Designing a minibinder against a four-helix bundle protein from Flavobacteriaceae

The surface covered by this binder is a helical face of a four-helix bundle protein from Flavobacteriaceae. Its middle is greasy, built largely from isoleucine and leucine, and its edges carry charged and polar side chains. The binder is an 80-residue minibinder that meets this face with its first two helices and the loop between them. Every structure and every outcome described here was computed by a model; nothing was measured at the bench.

Target sequence: MKNIKYDIEHRLIQFSIDIIKLCQKTNKNFASEHLIKQIIRPSTSSALNYGEAQSAESTRDFQHKMKICLKELRETSVNLKIQKVIQNISDTLALERLIKENNELIAIFVSSIRTSKSKNNKV
Starting binder: QRFRNPELYKRLLRLLKIALRNRPGYPDSLIGSLIEVMPEVAESPEEVIEDLEALIKDEDVPEEHKKFLRRFIRKIRKKQ

Predicted complex (target, then binder):
Amino acid sequence: MKNIKYDIEHRLIQFSIDIIKLCQKTNKNFASEHLIKQIIRPSTSSALNYGEAQSAESTRDFQHKMKICLKELRETSVNLKIQKVIQNISDTLALERLIKENNELIAIFVSSIRTSKSKNNKV
Amino acid sequence: QRFRNPELYKRLLRLLKIALRNRPGYPDSLIGSLIEVMPEVAESPEEVIEDLEALIKDEDVPEEHKKFLRRFIRKIRKKQ
């Protein structure tokens, strides 16, 4: 039986690794180096912040950390789309897979935050 | 060598610590993928070996993961 928290943590860490591997195979020009430098932090930070959310002391702390993860995933998504448009990455199948995974992770975090807000509403 | 990044290396080590402590039976393939990238980002393979040896001494790391870390240390040393 799989634990949903384990699956998300695994996916975030694997996503970070796959981003790093993708970036190792790009052209080394000024624009490419700039985009690579800007993606590494948010892509790794989403996994790191999720790990910290597992030990959250309160619902508000948990929601705050989840929102930070979501922000980092959205920053990563914008960067990948820019790299796609400028055709910076030759492995287009890997790029498309990572854009899709990024979108799926965003959807999970949006849903999780929405559910958490619903539980905090008292009638 | 071409992708040396001390800040990224520290982040990878933090991710590795999360993976090693949270779950007995965490997939070996994920841990292996982290460790395989680390030498390309680290200042040297020796830096990676030193950090893995420190994790082997960490009482919070499950023994099954320590066996896996020892295997990777041998692998990194063989590439030297």

In the starting model, the binder's Leu8, Leu12, Leu15 and Ile18 on helix 1 and Leu30, Ser33 and Leu34 on helix 2 lay against the target's Ile13, Ile17, Ile20, Ile40, Ala47 and Leu48. Around them, the binder's Arg11 hydrogen-bonded to the target's Thr44 and Ser45 and to the backbone of Arg41, Arg14 paired with Glu52, Asn22 bonded to Glu9, and Glu40 bonded to Gln24. Each round changed the current lead, and its swaps were carried forward, as a set, only if the prediction improved.

The first round made R11Y/Y26F, and the variant was expected to be a much weaker binder. Arg11, on helix 1, had held Thr44, Ser45 and the Arg41 backbone, while Tyr26, in the loop, had rested on the target's Tyr6. The model found no reliable placement for the variant. Tyrosine lacks arginine's charge and most of its hydrogen-bonding capacity, which may have mattered, though the two swaps cannot be separated.

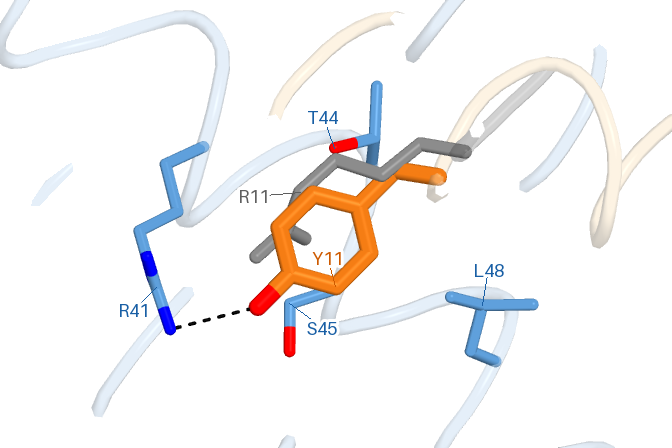
Close-up of R11Y near the target's Arg41, Thr44, Ser45 and Leu48, with the old side chain gray, the new one orange and the target's residues blue. Each close-up shows one of several predicted models, with close polar atoms joined by dashes; only those that persist from model to model count as bonds in the text.

Next came I18S/R23K/V37A, which fell far behind in the prediction. Ile18 sat near the end of helix 1 against the target's Leu48, Arg23 touched Tyr6 from the loop, and Val37 on helix 2 lay against Lys21. No trustworthy pose emerged to show the new contacts. Two of the swaps shrank greasy side chains, a plausible cost on a hydrophobic surface.

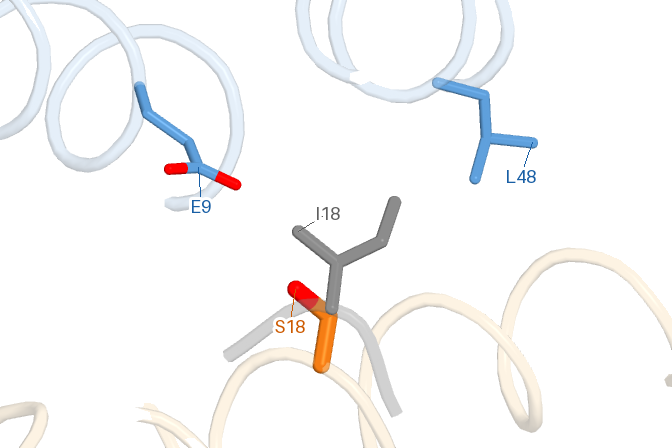
Close-up of I18S near the target's Glu9 and Leu48.

P27I/E40L followed, and the modelled interface deteriorated badly. Pro27, in the loop, had rested on the target's His10, and Glu40, on helix 2, had hydrogen-bonded to Gln24. Leucine cannot make that bond, so its loss probably contributed, but the variant's position was too uncertain to apportion blame.

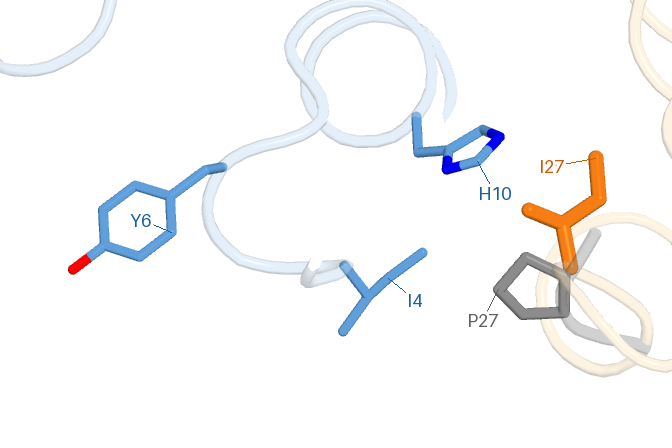
Close-up of P27I near the target's Ile4, Tyr6 and His10.

With F3Y/G32A/S33G, the prediction was essentially unchanged, and the current lead stayed in place. Phe3, just ahead of helix 1, had packed against the target's Gln24, Ile36 and Ile40; Tyr3 lay against Lys28 instead. Gly33 kept only a faint touch on Ile17 and Lys21, where Ser33 had packed on Ile17, and residue 32 faced no target residue either way. Elsewhere, the binder's Glu36 gained a salt bridge to Lys21, and Ile18 and Tyr26 picked up Glu52 and Glu9. These gains may have offset the losses.

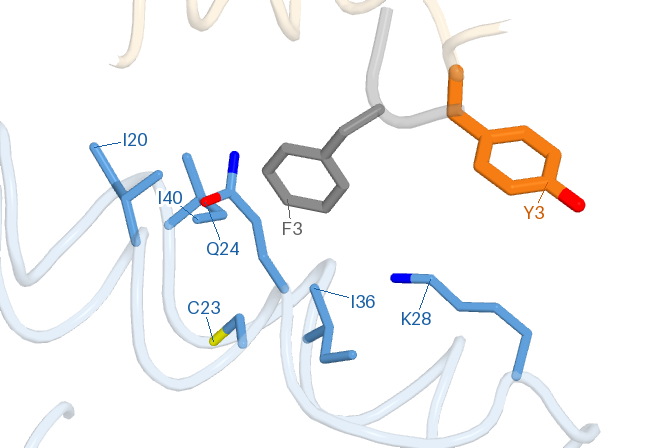
Close-up of F3Y near the target's Ile20, Cys23, Gln24, Lys28, Ile36 and Ile40.

The pair F3L/R11K then underperformed in silico by a wide margin. Leu3 would still be greasy but lacks the aromatic ring, and Lys11 would keep the positive charge with fewer hydrogen-bonding groups. The binding pose was again unresolved. If position 11 was responsible, charge alone would seem a poor substitute for arginine's bonds to Thr44, Ser45 and the Arg41 backbone.

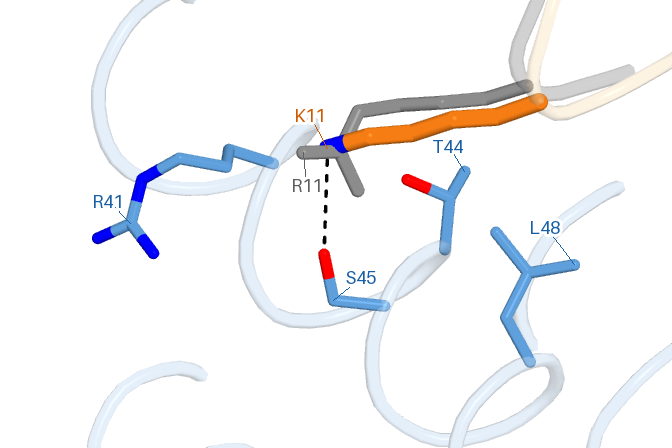
Close-up of R11K near the target's Arg41, Thr44, Ser45 and Leu48.

L8F/P27V/S33A was another set expected to bind far more weakly. Leu8 had filled the space by the target's Ile20 and Ile40, Pro27 had rested on His10, and Ser33 had met Ile17. The phenylalanine is bulkier than the leucine it replaced and may not have fitted, but without a dependable pose that remains a guess.

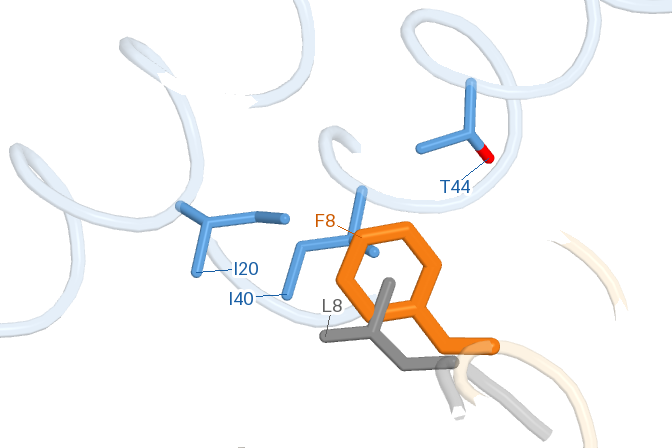
Close-up of L8F near the target's Ile20, Ile40 and Thr44.

R11Y returned in the following round alongside R14L and G25L, and the combination came out far behind in the prediction. It removed two positive charges from helix 1: Arg11, with its polar contacts, and Arg14, which had packed on the target's Leu48 and formed a salt bridge with Glu52. Gly25, in the loop, had no steady partner. The model could not seat this variant convincingly, but lost polar and charged contacts are a reasonable suspect.

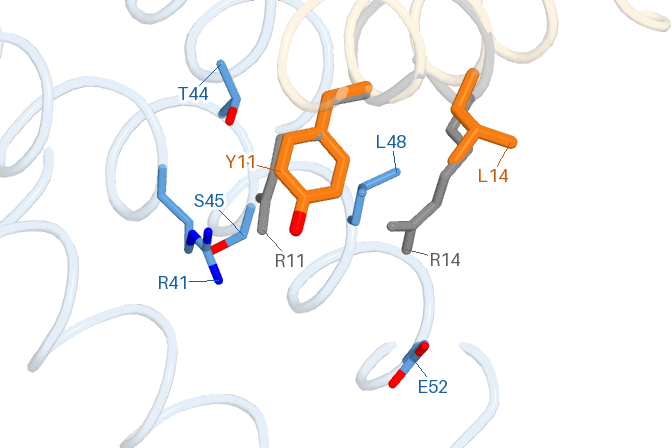
Close-up of R11Y and R14L near the target's Arg41, Thr44, Ser45, Leu48 and Glu52.

The swaps F3Q/N22K/S33A gave a design predicted to be a weaker binder, though the drop was plainer than it was drastic. Gln3 only grazed the target's Lys28, whereas Phe3 had packed on Gln24, Ile36 and Ile40. Lys22 exchanged a hydrogen bond to Glu9 for a salt bridge, Ala33 still packed on Ile17, and Arg23 lost Tyr6. Replacing an aromatic side chain with a polar one at position 3 is the likeliest cost.

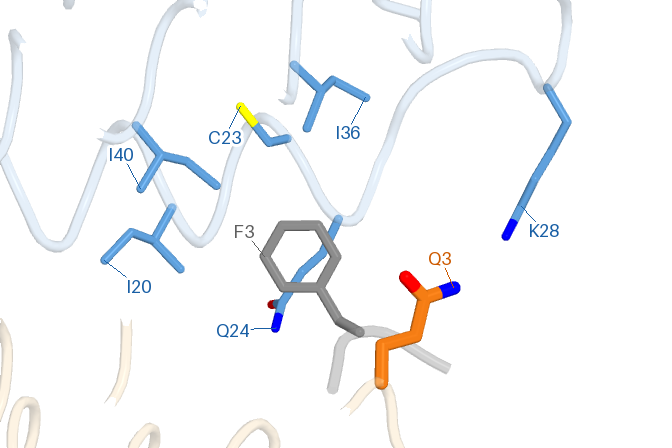
Close-up of F3Q near the target's Ile20, Cys23, Gln24, Lys28, Ile36 and Ile40.

R23K/P24K/V37L came out ahead in the prediction and became the current lead. On helix 2, Leu37 packed on the target's Ile20, where Val37 had lain against Lys21; a larger greasy side chain beside an isoleucine is a sensible match. Lys23 gave up the touch on Tyr6, Lys24 found no steady partner, and Tyr26 gained contact with Glu9. The three swaps were not tested apart.

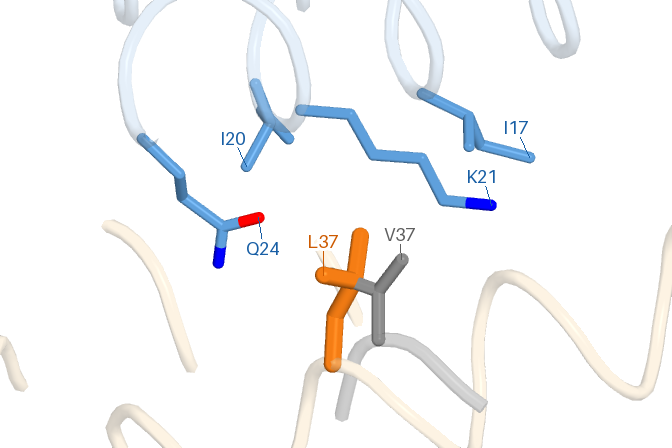
Close-up of V37L near the target's Ile17, Ile20, Lys21 and Gln24.

On this new lead, L8Q/L12P proved much weaker in silico, together with G25A. Gln8 still lay against the target's Ile40 and Pro12 packed on Ile20, but Arg11 and Arg14 lost Leu48, and Arg14 also lost its salt bridge with Glu52. Residue 25 stayed clear of the target. Proline tends to disrupt a helix, which may be why neighbouring contacts suffered.

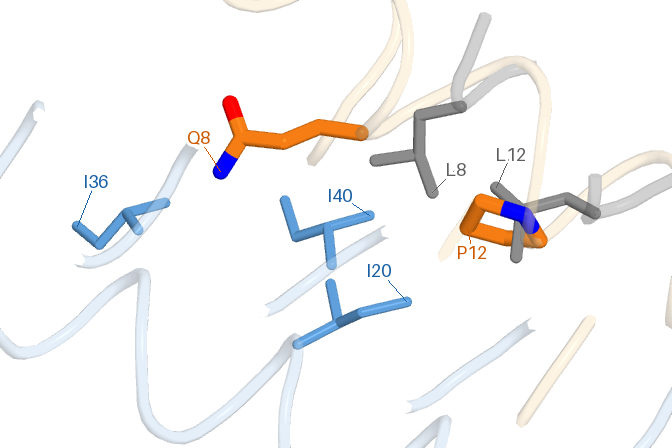
Close-up of L8Q and L12P near the target's Ile20, Ile36 and Ile40.

R14F/L30N/L34W was the next set, and a far weaker binder was expected. Arg14 had reached the target's Leu48 and Glu52. On helix 2, Leu30 had covered His10, Ile13 and Gln14, and Leu34 had packed on Ile13 and Ile17. Asparagine is polar and tryptophan much larger than leucine, so either could sit poorly on this greasy patch, but no confident arrangement was available to check.

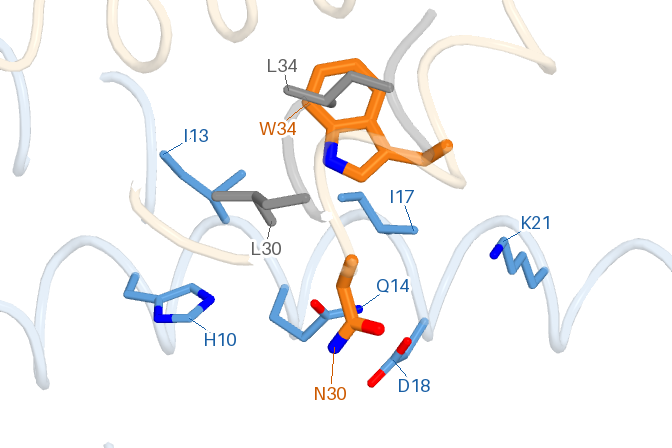
Close-up of L30N and L34W, with the variant laid onto the earlier design's pose, near the target's His10, Ile13, Gln14, Ile17, Asp18 and Lys21.

L15A/N22S then saw the modelled interface deteriorate sharply. Leu15, midway along helix 1, had packed on the target's Ala47 and Leu48, and Asn22 had hydrogen-bonded to Glu9 from the loop. Alanine offers much less greasy surface than leucine, a likely penalty, although the model did not settle on a pose and the pair was changed together.

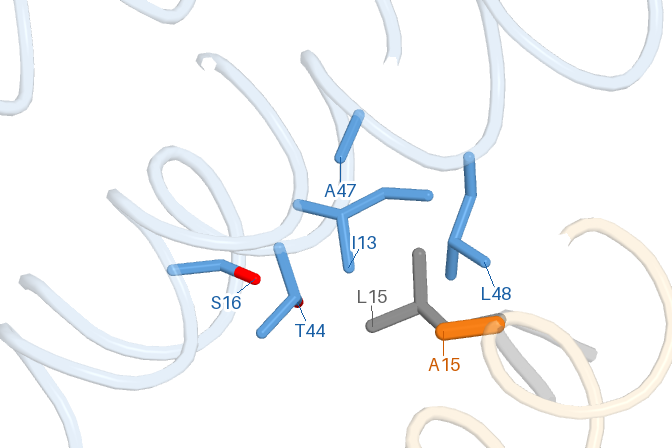
Close-up of L15A near the target's Ile13, Ser16, Thr44, Ala47 and Leu48.

R11A/L37Q also underperformed in silico by a large margin. Ala11 merely brushed the target's Thr44 and Leu48, and every polar contact made by Arg11 was gone. Gln37 bonded to Gln24 and packed on Lys21, but gave up Ile20. The short, uncharged alanine probably could not stand in for arginine, though the change at 37 may have hurt as well.

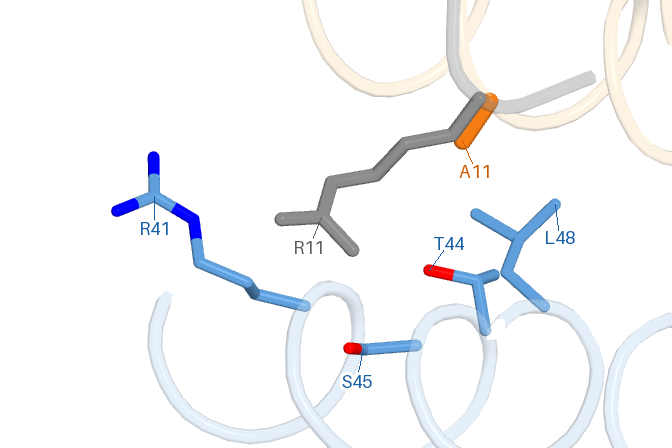
Close-up of R11A near the target's Arg41, Thr44, Ser45 and Leu48.

With L15Y/K24R, the variant was again expected to be a much weaker binder. The contacts alone would not have suggested it: Tyr15 kept Ala47 and Leu48, added Ile13 and Ser16, and hydrogen-bonded to Ser16 and the backbone of Thr44, while Arg24 reached Tyr6. Yet Arg11 lost its bond to Ser45, Ile18 lost Glu9, and Asn22 lost its bond to Glu9. The bulkier ring may have unsettled its neighbours.

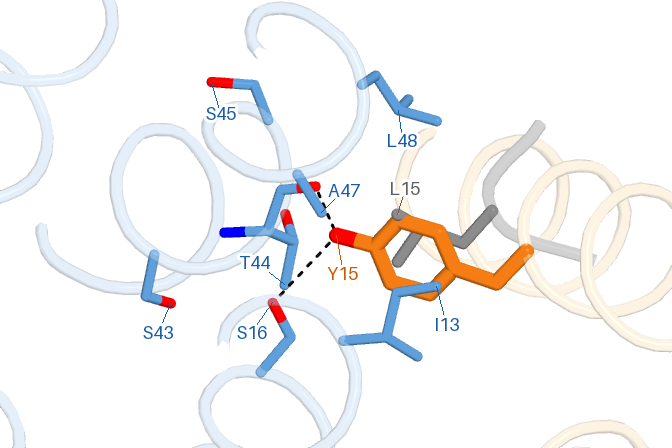
Close-up of L15Y near the target's Ile13, Ser16, Ser43, Thr44, Ser45, Ala47 and Leu48.

A19L/K24N/L37I was tried next and fell far behind in the prediction. Ala19 had only skimmed the target's Ile13 from helix 1, Lys24 had no steady partner, and Leu37 had packed on Ile20. A larger residue at 19 could crowd that spot, but the placement was too unsure to say whether this, or the reshaped side chain at 37, did the damage.

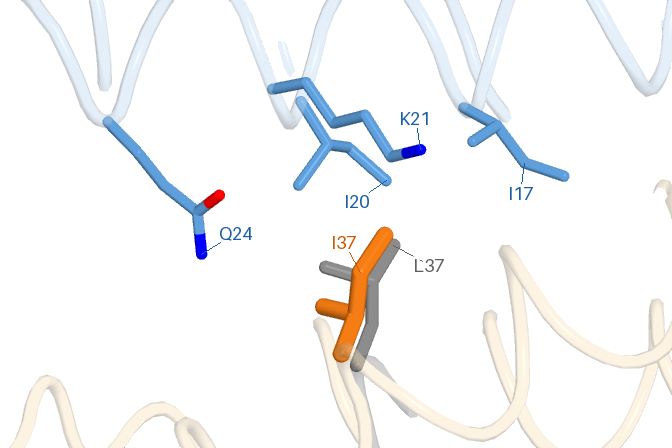
Close-up of L37I near the target's Ile17, Ile20, Lys21 and Gln24.

K24F/Y26F/S33D came next, and its modelled interface was far poorer than the current lead's. Phe24 packed on the target's Tyr6, and Asp33 formed a salt bridge with Lys21 while keeping Ile17. Phe26 still touched Glu9 and His10 but could no longer hydrogen-bond to Glu9, and Asn22 lost its bond to the same residue. Lost polar contact with Glu9 may outweigh the added packing.

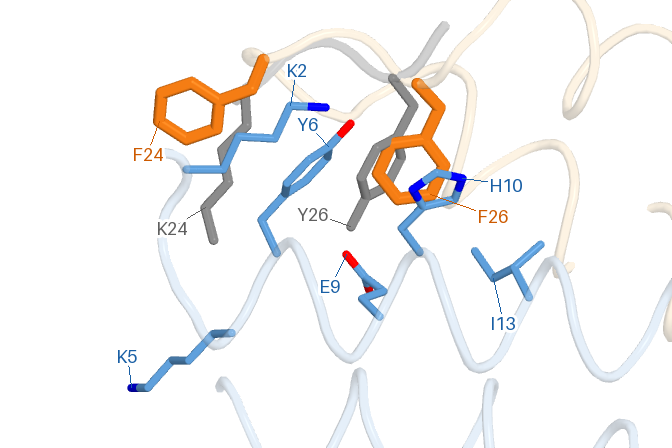
Close-up of Y26F and K24F near the target's Lys2, Lys5, Tyr6, Glu9, His10 and Ile13.

N22S/P39A outperformed the current lead in silico and replaced it. Ser22 is smaller than asparagine and only lightly touched the target's Glu9, while residue 39, on helix 2, met nothing on the target before or after. The contacts therefore do not explain the gain. Alanine suits a helix better than proline, which may have helped.

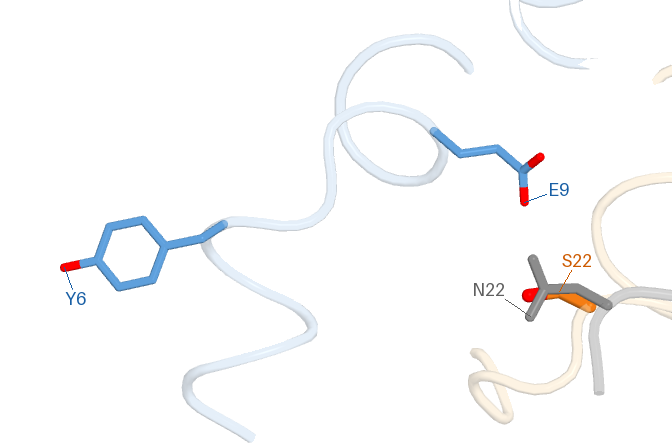
Close-up of N22S near the target's Tyr6 and Glu9.

That design was the best of the run, predicted to be a far stronger binder than the start. It differs by N22S, R23K, P24K, V37L and P39A. In its model, Lys24 forms a salt bridge with the target's Asp7, and Tyr26 hydrogen-bonds to Asp7 and Glu9.

Final binder: QRFRNPELYKRLLRLLKIALRSKKGYPDSLIGSLIELMAEVAESPEEVIEDLEALIKDEDVPEEHKKFLRRFIRKIRKKQ

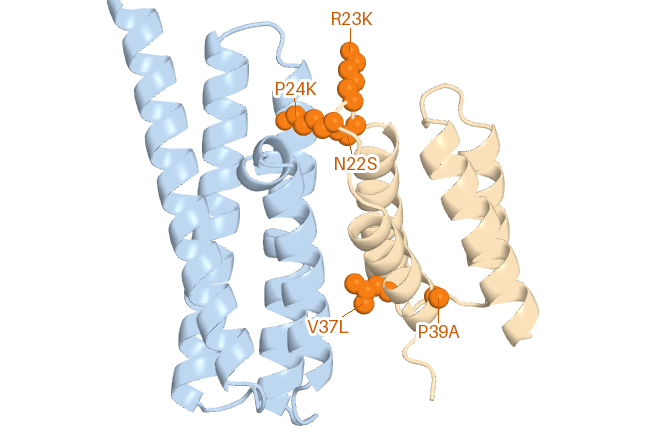
The whole final complex, with the target pale blue, the binder pale orange and the side chains that differ from the start shown as orange spheres.

What the predictions favor is a greasy centre with a polar rim. Leucines at 8, 15, 30 and 34 and isoleucine at 18 cover the target's Ile13, Ile17, Ile20, Ile40 and Leu48, and every set that altered one of them lost heavily, whether the newcomer was smaller, larger or polar. Leucine is also favored at 37, beside Ile17 and Ile20; sets with alanine, glutamine or isoleucine there did badly, always with other changes alongside.

Arginine at 11 looks most worth keeping, since tyrosine, lysine and alanine all appeared in heavily losing sets, though never alone. Arginine at 14, tyrosine at 26, proline at 27 and glutamate at 40 deserve similar caution. Position 3 seems to want an aromatic side chain: tyrosine roughly held level, while sets with leucine or glutamine fell behind. Position 33 is less clear, because glycine came through in a neutral set but alanine and aspartate appeared only in losing ones.

The loop at 22 to 24 has more freedom. Serine at 22 and lysines at 23 and 24 all sit in the best design, and positive charge there suits the target's acidic Asp7 and Glu9, though lysine at 22 came in a losing set. The things to avoid are polar or undersized residues in the greasy centre, oversized ones where the fit is close, proline within helix 1, and trading away Arg11 for a new contact elsewhere.